The target is Cmr5, a small bacterial protein of type III-B CRISPR systems.

Target sequence: MTREQRRAKSTFERVSQHQGKEKTWRDQYGGMAHKIPVLVRQAGLAQTLAFVESRGKDPHRMLLADLAKTVELSKDALLKQSREAPLGEYLRLTREVLAVAQWYKRFAQSVLDVEAGAEE

The site is mostly helical. It joins the target's stretch from Glu4 to Gln19, which includes Lys9, Phe12 and Glu13, to a second stretch from Trp103 to Val111. The binder is a 121-residue nanobody, numbered sequentially rather than by an antibody scheme.

Starting nanobody: QVQLQESGGGLVQAGGSLRLSCAASGRTDGIFNMGWFRQAPGKEREFVAAISFISGSTNYADSVKGRFTISRDNAKNTVYLQMNSLKPEDTAVYYCAANVLDSSLNFRSYWGQGTQVTVSS

Predicted starting complex, target first:
């Protein structure tokens, strides 16, 4: 199984745990999932993660926790490394998070039925 | 590439039970999740339950937790939905779904034709 297949299946597993949530909850989770890839490209990893954490709503905290688990870190470790890692590690972590975040975006649409632009 | 056949629907009185089955055939080796959705007349289709073929984890809509159980036959590509303590609000067409991720990373969902469940008061 390729690395990308593992990312897709792991991400699907975590996103699918939320299929039974109410539409408002799913919209907040999925709406943010749609935004993370573009925010990382435009503002960088550290600022994107700080933004998501600062929103404070339960679905956003869950998304951040799910994302961290998919890259094999705790939420706190992901946030800490995004602020403190040496440049090489920071760039590697950014690429890893972006690759995983693309799957969260795809599954927000296909699994949670959340369109881009949903009220997060 | 994947065909899904539901069975087990019917008419039942409130408080009763039904067991739905969904058999998958065709190119089934890529299935990593199967589940159930339902649609009542005039309503949008809603999620009911799903089971992961990766981990065995289950997930349920809040409206059915504690009453419905999804399970998988390890020897077959078949999933079951045990529906207990049925209510008139559970009346709907129940659709089986299967999710496949192929070797080219194309995500596909396949759907059955549905089976009617009617719960009378």
């Amino acid at each position: 199984m390729t690395r990308e297949q593992r990312r897709a299946k792991s991400t699907f597993e975590r996103v699918s745990q939320h299929q039974g949530k109410e539409k408002t909850w799913r919209d907040q989770y999925g709406g943010m999932a749609h935004k993370i890839p573009v925010l990382v490209r435009q503002a960088g990893l550290a600022q994107t993660l700080a933004f998501v954490e600062s929103r404070g709503k339960d679905p956003h905290r869950m998304l951040l926790a799910d994302l961290a688990k998919t890259v094999e870190l705790s939420k706190d470790a992901l946030l800490k490394q995004s602020r403190e890692a040496p440049l090489g590690e920071y760039l590697r972590l950014t690429r890893e998070v972006l690759a995983v975040a693309q799957w969260y975006k795809r599954f927000a649409q296909s699994v949670l039925d959340v369109e881009a632009g949903a009220e997060e | 590439q994947v065909q899904l056949q539901e069975s087990g629907g019917g008419l039942v009185q409130a408080g009763g039970s039904l067991r739905l089955s969904c058999a998958a055939s065709g190119r089934t080796d890529g299935i990593f999740n199967m589940g159930w959705f339902r649609q009542a007349p005039g309503k949008e289709r809603e999620f009911v339950a799903a089971i992961s073929f990766i981990s065995g984890s289950t997930n349920y809509a809040d409206s059915v937790k504690g009453r419905f159980t999804i399970s998988r036959d390890n020897a077959k590509n078949t999933v079951y939905l045990q529906m207990n303590s049925l209510k008139p609000e559970d009346t709907a067409v129940y659709y089986c779904a299967a999710n496949v991720l192929d070797s080219s990373l194309n995500f596909r969902s396949y759907w059955g034709q549905g089976t009617q469940v009617t719960v009378s008061s």

All structures and changes in binding described here are computed, and none has been checked by measurement.

## Mutant 1: positions 99 and 103

The CDR3 replacements p.Asn99Tyr and p.Ser103Asn make predicted binding much stronger. Tyr99 rests against target Phe12, as the asparagine did, but offers an aromatic surface. Asn103 turns a glancing contact with target Gln5 into a hydrogen bond. Either may account for the gain, and the mutant becomes the parent sequence, the best so far and the basis for further replacements.

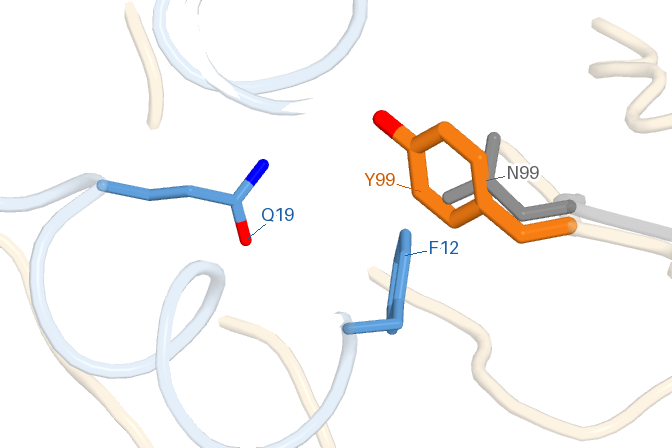
The p.Asn99Tyr replacement near target Phe12 and Gln19, with the old side chain gray, the new one orange and target residues blue. Each close-up shows one of several predicted models, with close polar atoms joined by dashes; some don't hold up in repeat predictions, and the text doesn't count them.

## Mutant 2: positions 55 and 59

With p.Ser55Phe and p.Asn59Ser in CDR2, predicted affinity falls. Phe55 lies against target Lys9 and Ser10 but cannot replace the serine's hydrogen bond to target Glu13. The shorter Ser59 loses a bond to the backbone of target Ser16. These losses apparently outweigh a new salt bridge elsewhere, and the parent sequence stays.

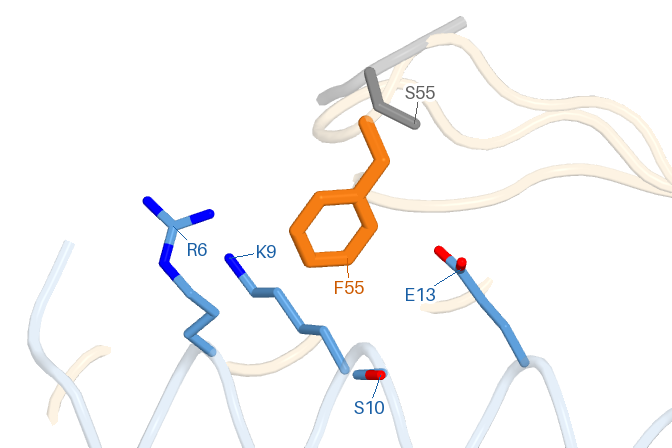
The p.Ser55Phe replacement by target Lys9, Ser10 and Glu13, with the old binder laid onto the new pose.

## Mutant 3: positions 52 and 99

Combining p.Ser52Arg in CDR2 with p.Tyr99Gln gives a poorer predicted binder. Arg52 exchanges the serine's hydrogen bond to target Glu13 for a salt bridge and also bonds to target Ser16. Gln99, however, only grazes target Phe12, so lost ring packing may outweigh the new polar contacts.

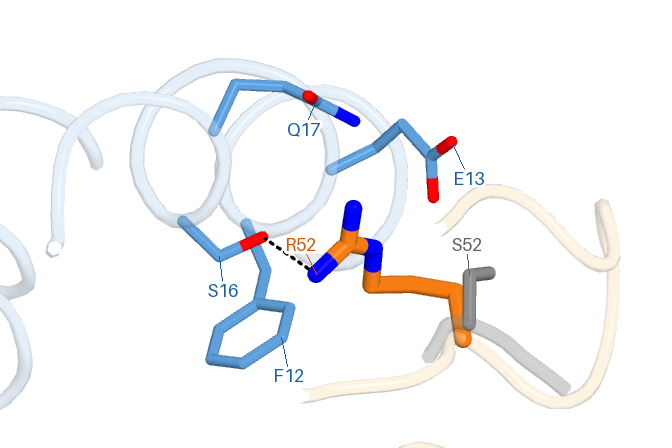
The p.Ser52Arg replacement with target Phe12, Glu13, Ser16 and Gln17.

## Mutant 4: positions 55, 99 and 105

Together, p.Ser55Thr, p.Tyr99Gln and p.Leu105Glu weaken the modelled interaction greatly. Thr55 retains a hydroxyl yet loses the bond to target Glu13. Gln99 touches target Phe12, though without a ring. In CDR3, Glu105 bonds to target Thr2 but gives up the leucine's packing on target Trp103, a surface that probably suits hydrocarbon better than charge.

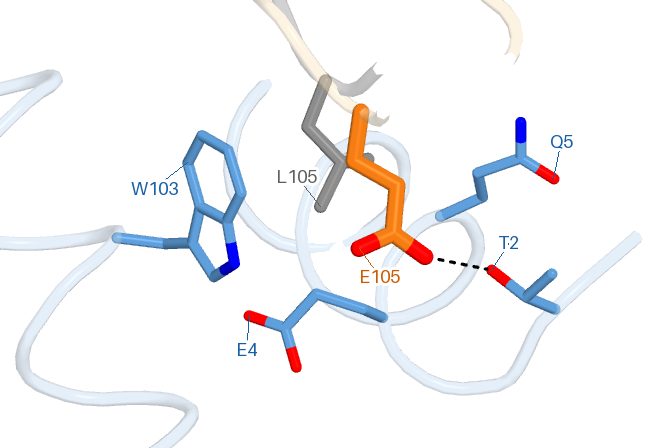
The p.Leu105Glu replacement among target Thr2, Glu4, Gln5 and Trp103.

## Mutant 5: positions 103 and 105

Predicted binding is reduced by p.Asn103Gly and p.Leu105Gly. Gly103 still bonds to target Gln5, through its backbone, but Gly105 has no side chain to cover target Glu4, Gln5 and Trp103. Two glycines may also make the loop more costly to order on binding.

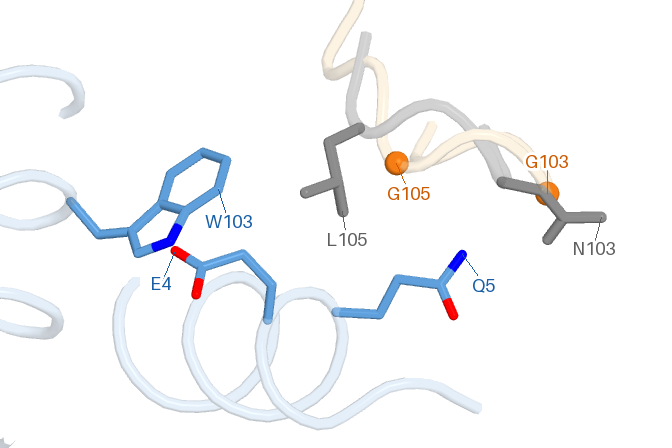
The p.Leu105Gly and p.Asn103Gly replacements beside target Glu4, Gln5 and Trp103.

## Mutant 6: positions 55 and 103

The pair p.Ser55Arg and p.Asn103His lowers predicted affinity. Arg55 forms a salt bridge with target Glu13 but also approaches target Arg14, whose like charge may cancel the benefit. His103 loses the hydrogen bond to target Gln5. The parent sequence is still mutant 1.

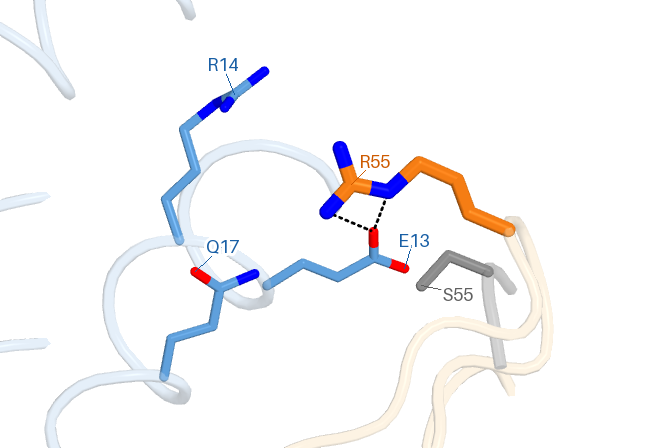
The p.Ser55Arg replacement near target Glu13, Arg14 and Gln17.

## Mutant 7: positions 104 and 107

With p.Ser104Ala and p.Phe107Leu in CDR3, predicted affinity rises sharply. Position 104 has no lasting target contact in either form, and Leu107 meets target Phe12 and Phe107 just as its predecessor did. The visible gains lie elsewhere: binder Asn33 bonds to target Gln19, Ile54 reaches target Glu13, and Tyr99 reaches target Val111. The smaller leucine may let the surfaces settle together, although its effect cannot be separated from the alanine's. This is the new parent sequence.

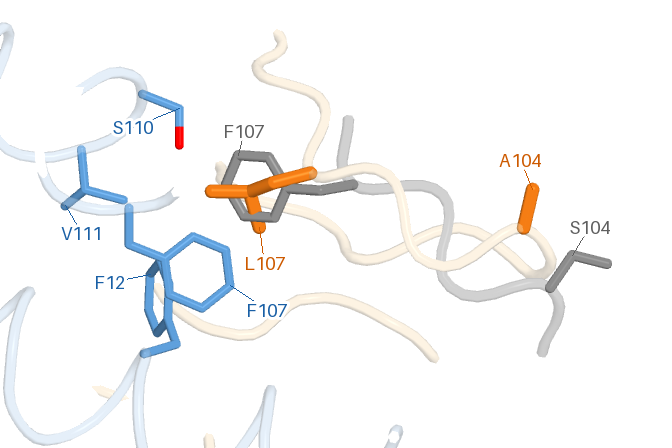
The p.Phe107Leu and p.Ser104Ala replacements with target Phe12, Phe107, Ser110 and Val111.

## Mutant 8: positions 52 and 107

Introducing p.Ser52Arg and p.Leu107Glu makes predicted binding far weaker. Arg52 loses the hydrogen bond to target Glu13 and this time forms no salt bridge. Glu107 bonds to target Ser110 but leaves target Phe12. Placing a carboxylate against target Phe107 probably costs hydration that one bond cannot repay.

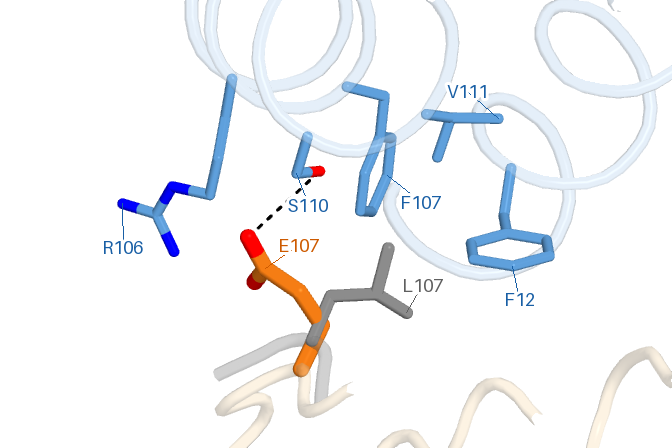
The p.Leu107Glu replacement by target Phe12, Arg106, Phe107 and Ser110.

## Mutant 9: positions 32, 52 and 57

The mutant carrying p.Phe32Tyr, p.Ser52Asp and p.Ser57Pro is a much poorer predicted binder. In CDR1, Tyr32 keeps the packing on target Lys9 and Phe12, while Pro57 in CDR2 remains marginal to the interface. The likeliest cause is Asp52, which puts a negative charge beside target Glu13 where serine supplied a hydrogen bond.

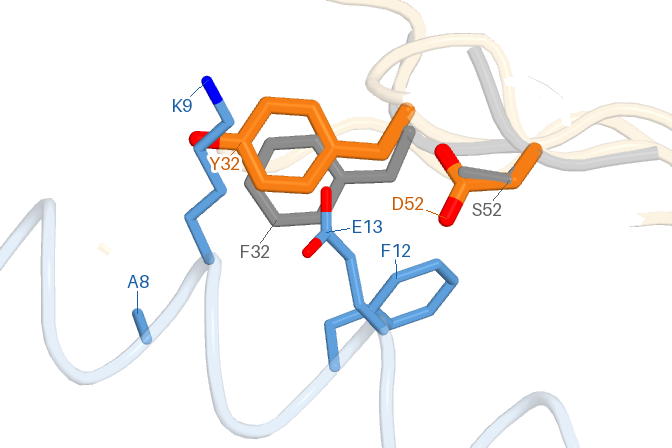
The p.Phe32Tyr and p.Ser52Asp replacements near target Lys9, Phe12 and Glu13.

## Mutant 10: positions 32, 33 and 105

The modelled interaction gets weaker with p.Phe32Pro, p.Asn33Glu and p.Leu105Ser. Pro32 loses contact with target Lys9, and its CDR1 neighbour Glu33 bonds to target Ser16 instead of Gln19. Ser105 still touches target Trp103 but no longer packs against Gln5. Reduced nonpolar coverage in both loops is a plausible explanation.

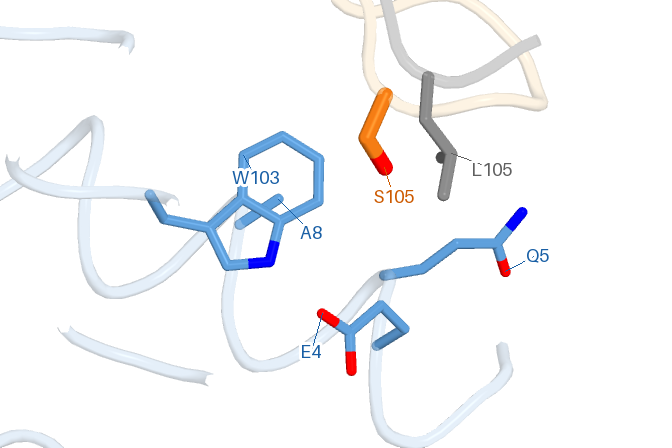
The p.Leu105Ser replacement with target Glu4, Gln5, Ala8 and Trp103.

## Mutant 11: positions 33, 57 and 107

Predicted affinity drops with p.Asn33Leu, p.Ser57Asn and p.Leu107Met. Asn57 gains a hydrogen bond to target Glu13, and Met107 adds target Ser110 to the leucine's contacts. But Leu33 cannot bond to target Gln19, and binder Tyr99 slips off target Val111. These losses may matter more than the additions.

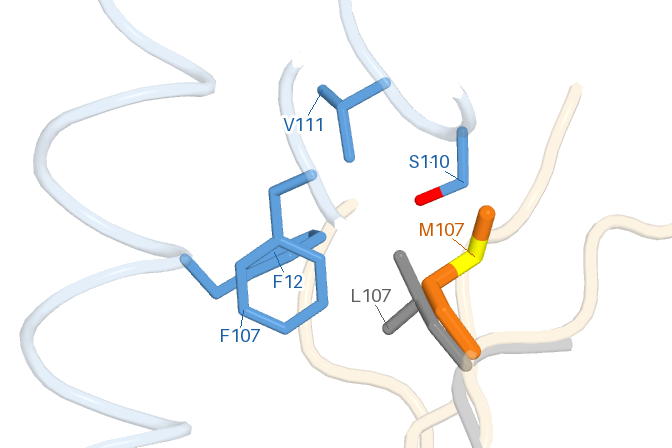
The p.Leu107Met replacement beside target Phe12, Phe107, Ser110 and Val111.

## Mutant 12: positions 55 and 105

When p.Ser55Phe accompanies p.Leu105Phe, predicted binding is greatly reduced. Phe105 keeps the leucine's contacts and adds target Glu4. Phe55 again trades the hydrogen bond to target Glu13 for packing, although binder Ser57 now bonds to that glutamate. Contacts with target Gln19 and Val111 are also lost, suggesting that the added bulk disturbs the wider fit.

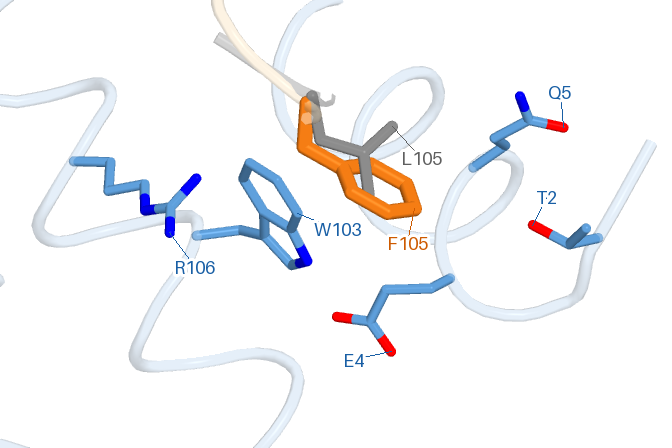
The p.Leu105Phe replacement among target Glu4, Gln5, Trp103 and Arg106.

## Mutant 13: positions 32 and 105

Pairing p.Phe32Tyr with p.Leu105Phe yields weaker predicted binding. Both rings keep their predecessors' packing partners, but Phe105 loses a backbone hydrogen bond to target Arg106, and binder Asn33 loses its bond to target Gln19. Larger side chains seem to bring no advantage here, though neither is tested alone.

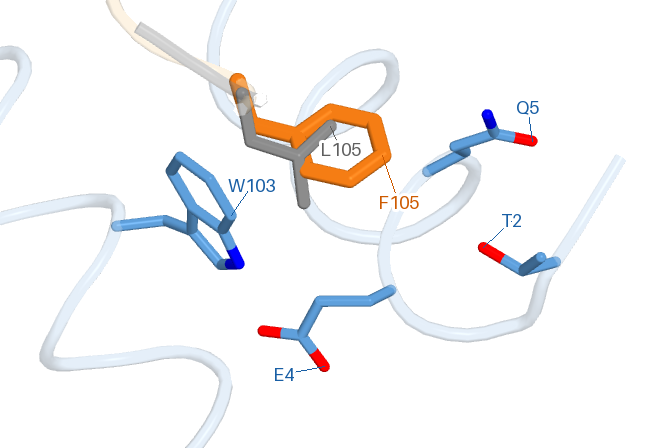
The p.Leu105Phe replacement near target Thr2, Glu4, Gln5 and Trp103.

## Mutant 14: positions 54 and 55

After p.Ile54Lys and p.Ser55Gly in CDR2, predicted affinity falls steeply. Lys54 gives up the isoleucine's packing on target Lys9, perhaps through charge repulsion, and scarcely reaches target Glu13. Gly55 has no hydroxyl to offer that glutamate and drops out of the interface. Mutant 7 remains the parent sequence.

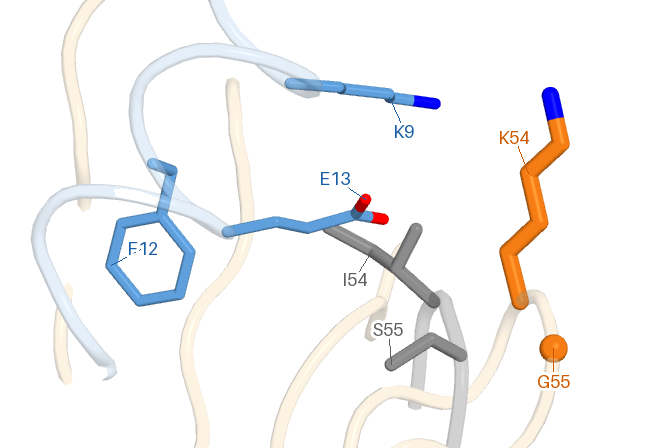
The p.Ile54Lys and p.Ser55Gly replacements by target Lys9, Phe12 and Glu13.

## Mutant 15: positions 32, 54 and 109

Predicted binding is improved by p.Phe32Leu, p.Ile54Leu and p.Ser109Leu. Leu32 still packs against target Lys9 and Phe12, Leu54 keeps target Lys9 but leaves Glu13, and Leu109 in CDR3 makes no stable target contact. These changes alone do not explain the gain. It may come from a subtly altered fit, in which binder Tyr99 bonds to the backbone of target Ser110, Leu101 meets target Lys9, and Leu105 regains target Glu4. All three replacements enter the parent sequence.

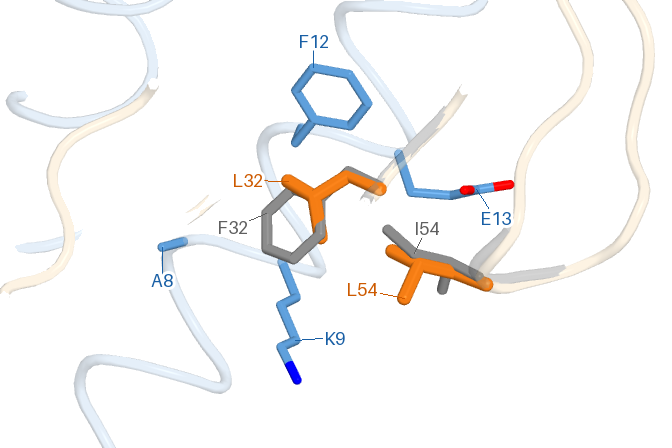
The p.Phe32Leu and p.Ile54Leu replacements with target Ala8, Lys9, Phe12 and Glu13.

## Mutant 16: positions 32 and 57

With p.Leu32Met and p.Ser57Gln, predicted binding is essentially unchanged. Met32 covers target Lys9 and Phe12 as leucine does, and Gln57, like serine, only brushes target Glu13 and Gln17. Similar contacts fit the similar outcome, and the parent sequence is retained.

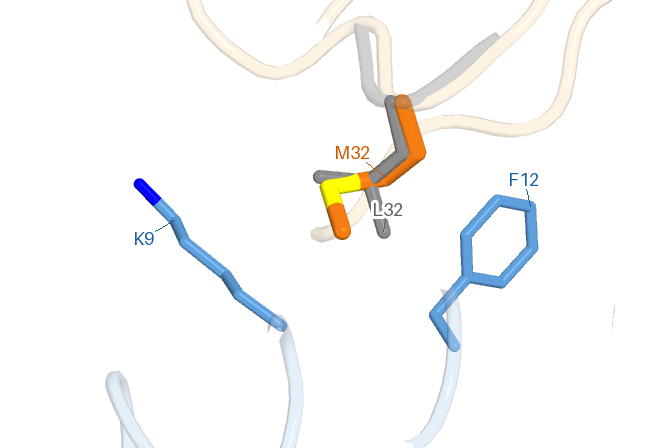
The p.Leu32Met replacement against target Lys9 and Phe12.

## What the target asks of a binder

Mutant 15 is the best design overall and a far better predicted binder than the start. It carries p.Phe32Leu, p.Ile54Leu, p.Asn99Tyr, p.Ser103Asn, p.Ser104Ala, p.Phe107Leu and p.Ser109Leu.

Final nanobody: QVQLQESGGGLVQAGGSLRLSCAASGRTDGILNMGWFRQAPGKEREFVAAISFLSGSTNYADSVKGRFTISRDNAKNTVYLQMNSLKPEDTAVYYCAAYVLDNALNLRLYWGQGTQVTVSS

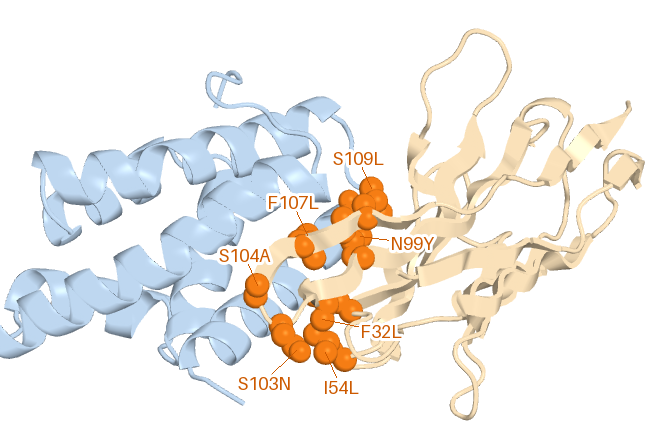
The final complex, with the target pale blue, the binder pale orange and side chains that differ from the start as orange spheres.

Because replacements always come in groups, preferences at single positions are inferences. The predictions favor surrounding target Phe12 with tyrosine at binder position 99, leucine at 107 and leucine or methionine at 32. They also favor leucine at 105 against target Gln5 and Trp103, and an aliphatic residue at 54 along target Lys9.

The preferred polar partners are small and neutral: binder Ser52 and Ser55 for target Glu13, Asn33 for target Gln19, and Asn59 for the backbone of target Ser16. Every mutant that alters one of these is a poorer predicted binder, even when it gains a salt bridge. The predictions argue against an acid beside target Glu13, charge at binder positions 54, 105 and 107, bulk at 55, and either shrinking or enlarging Leu105.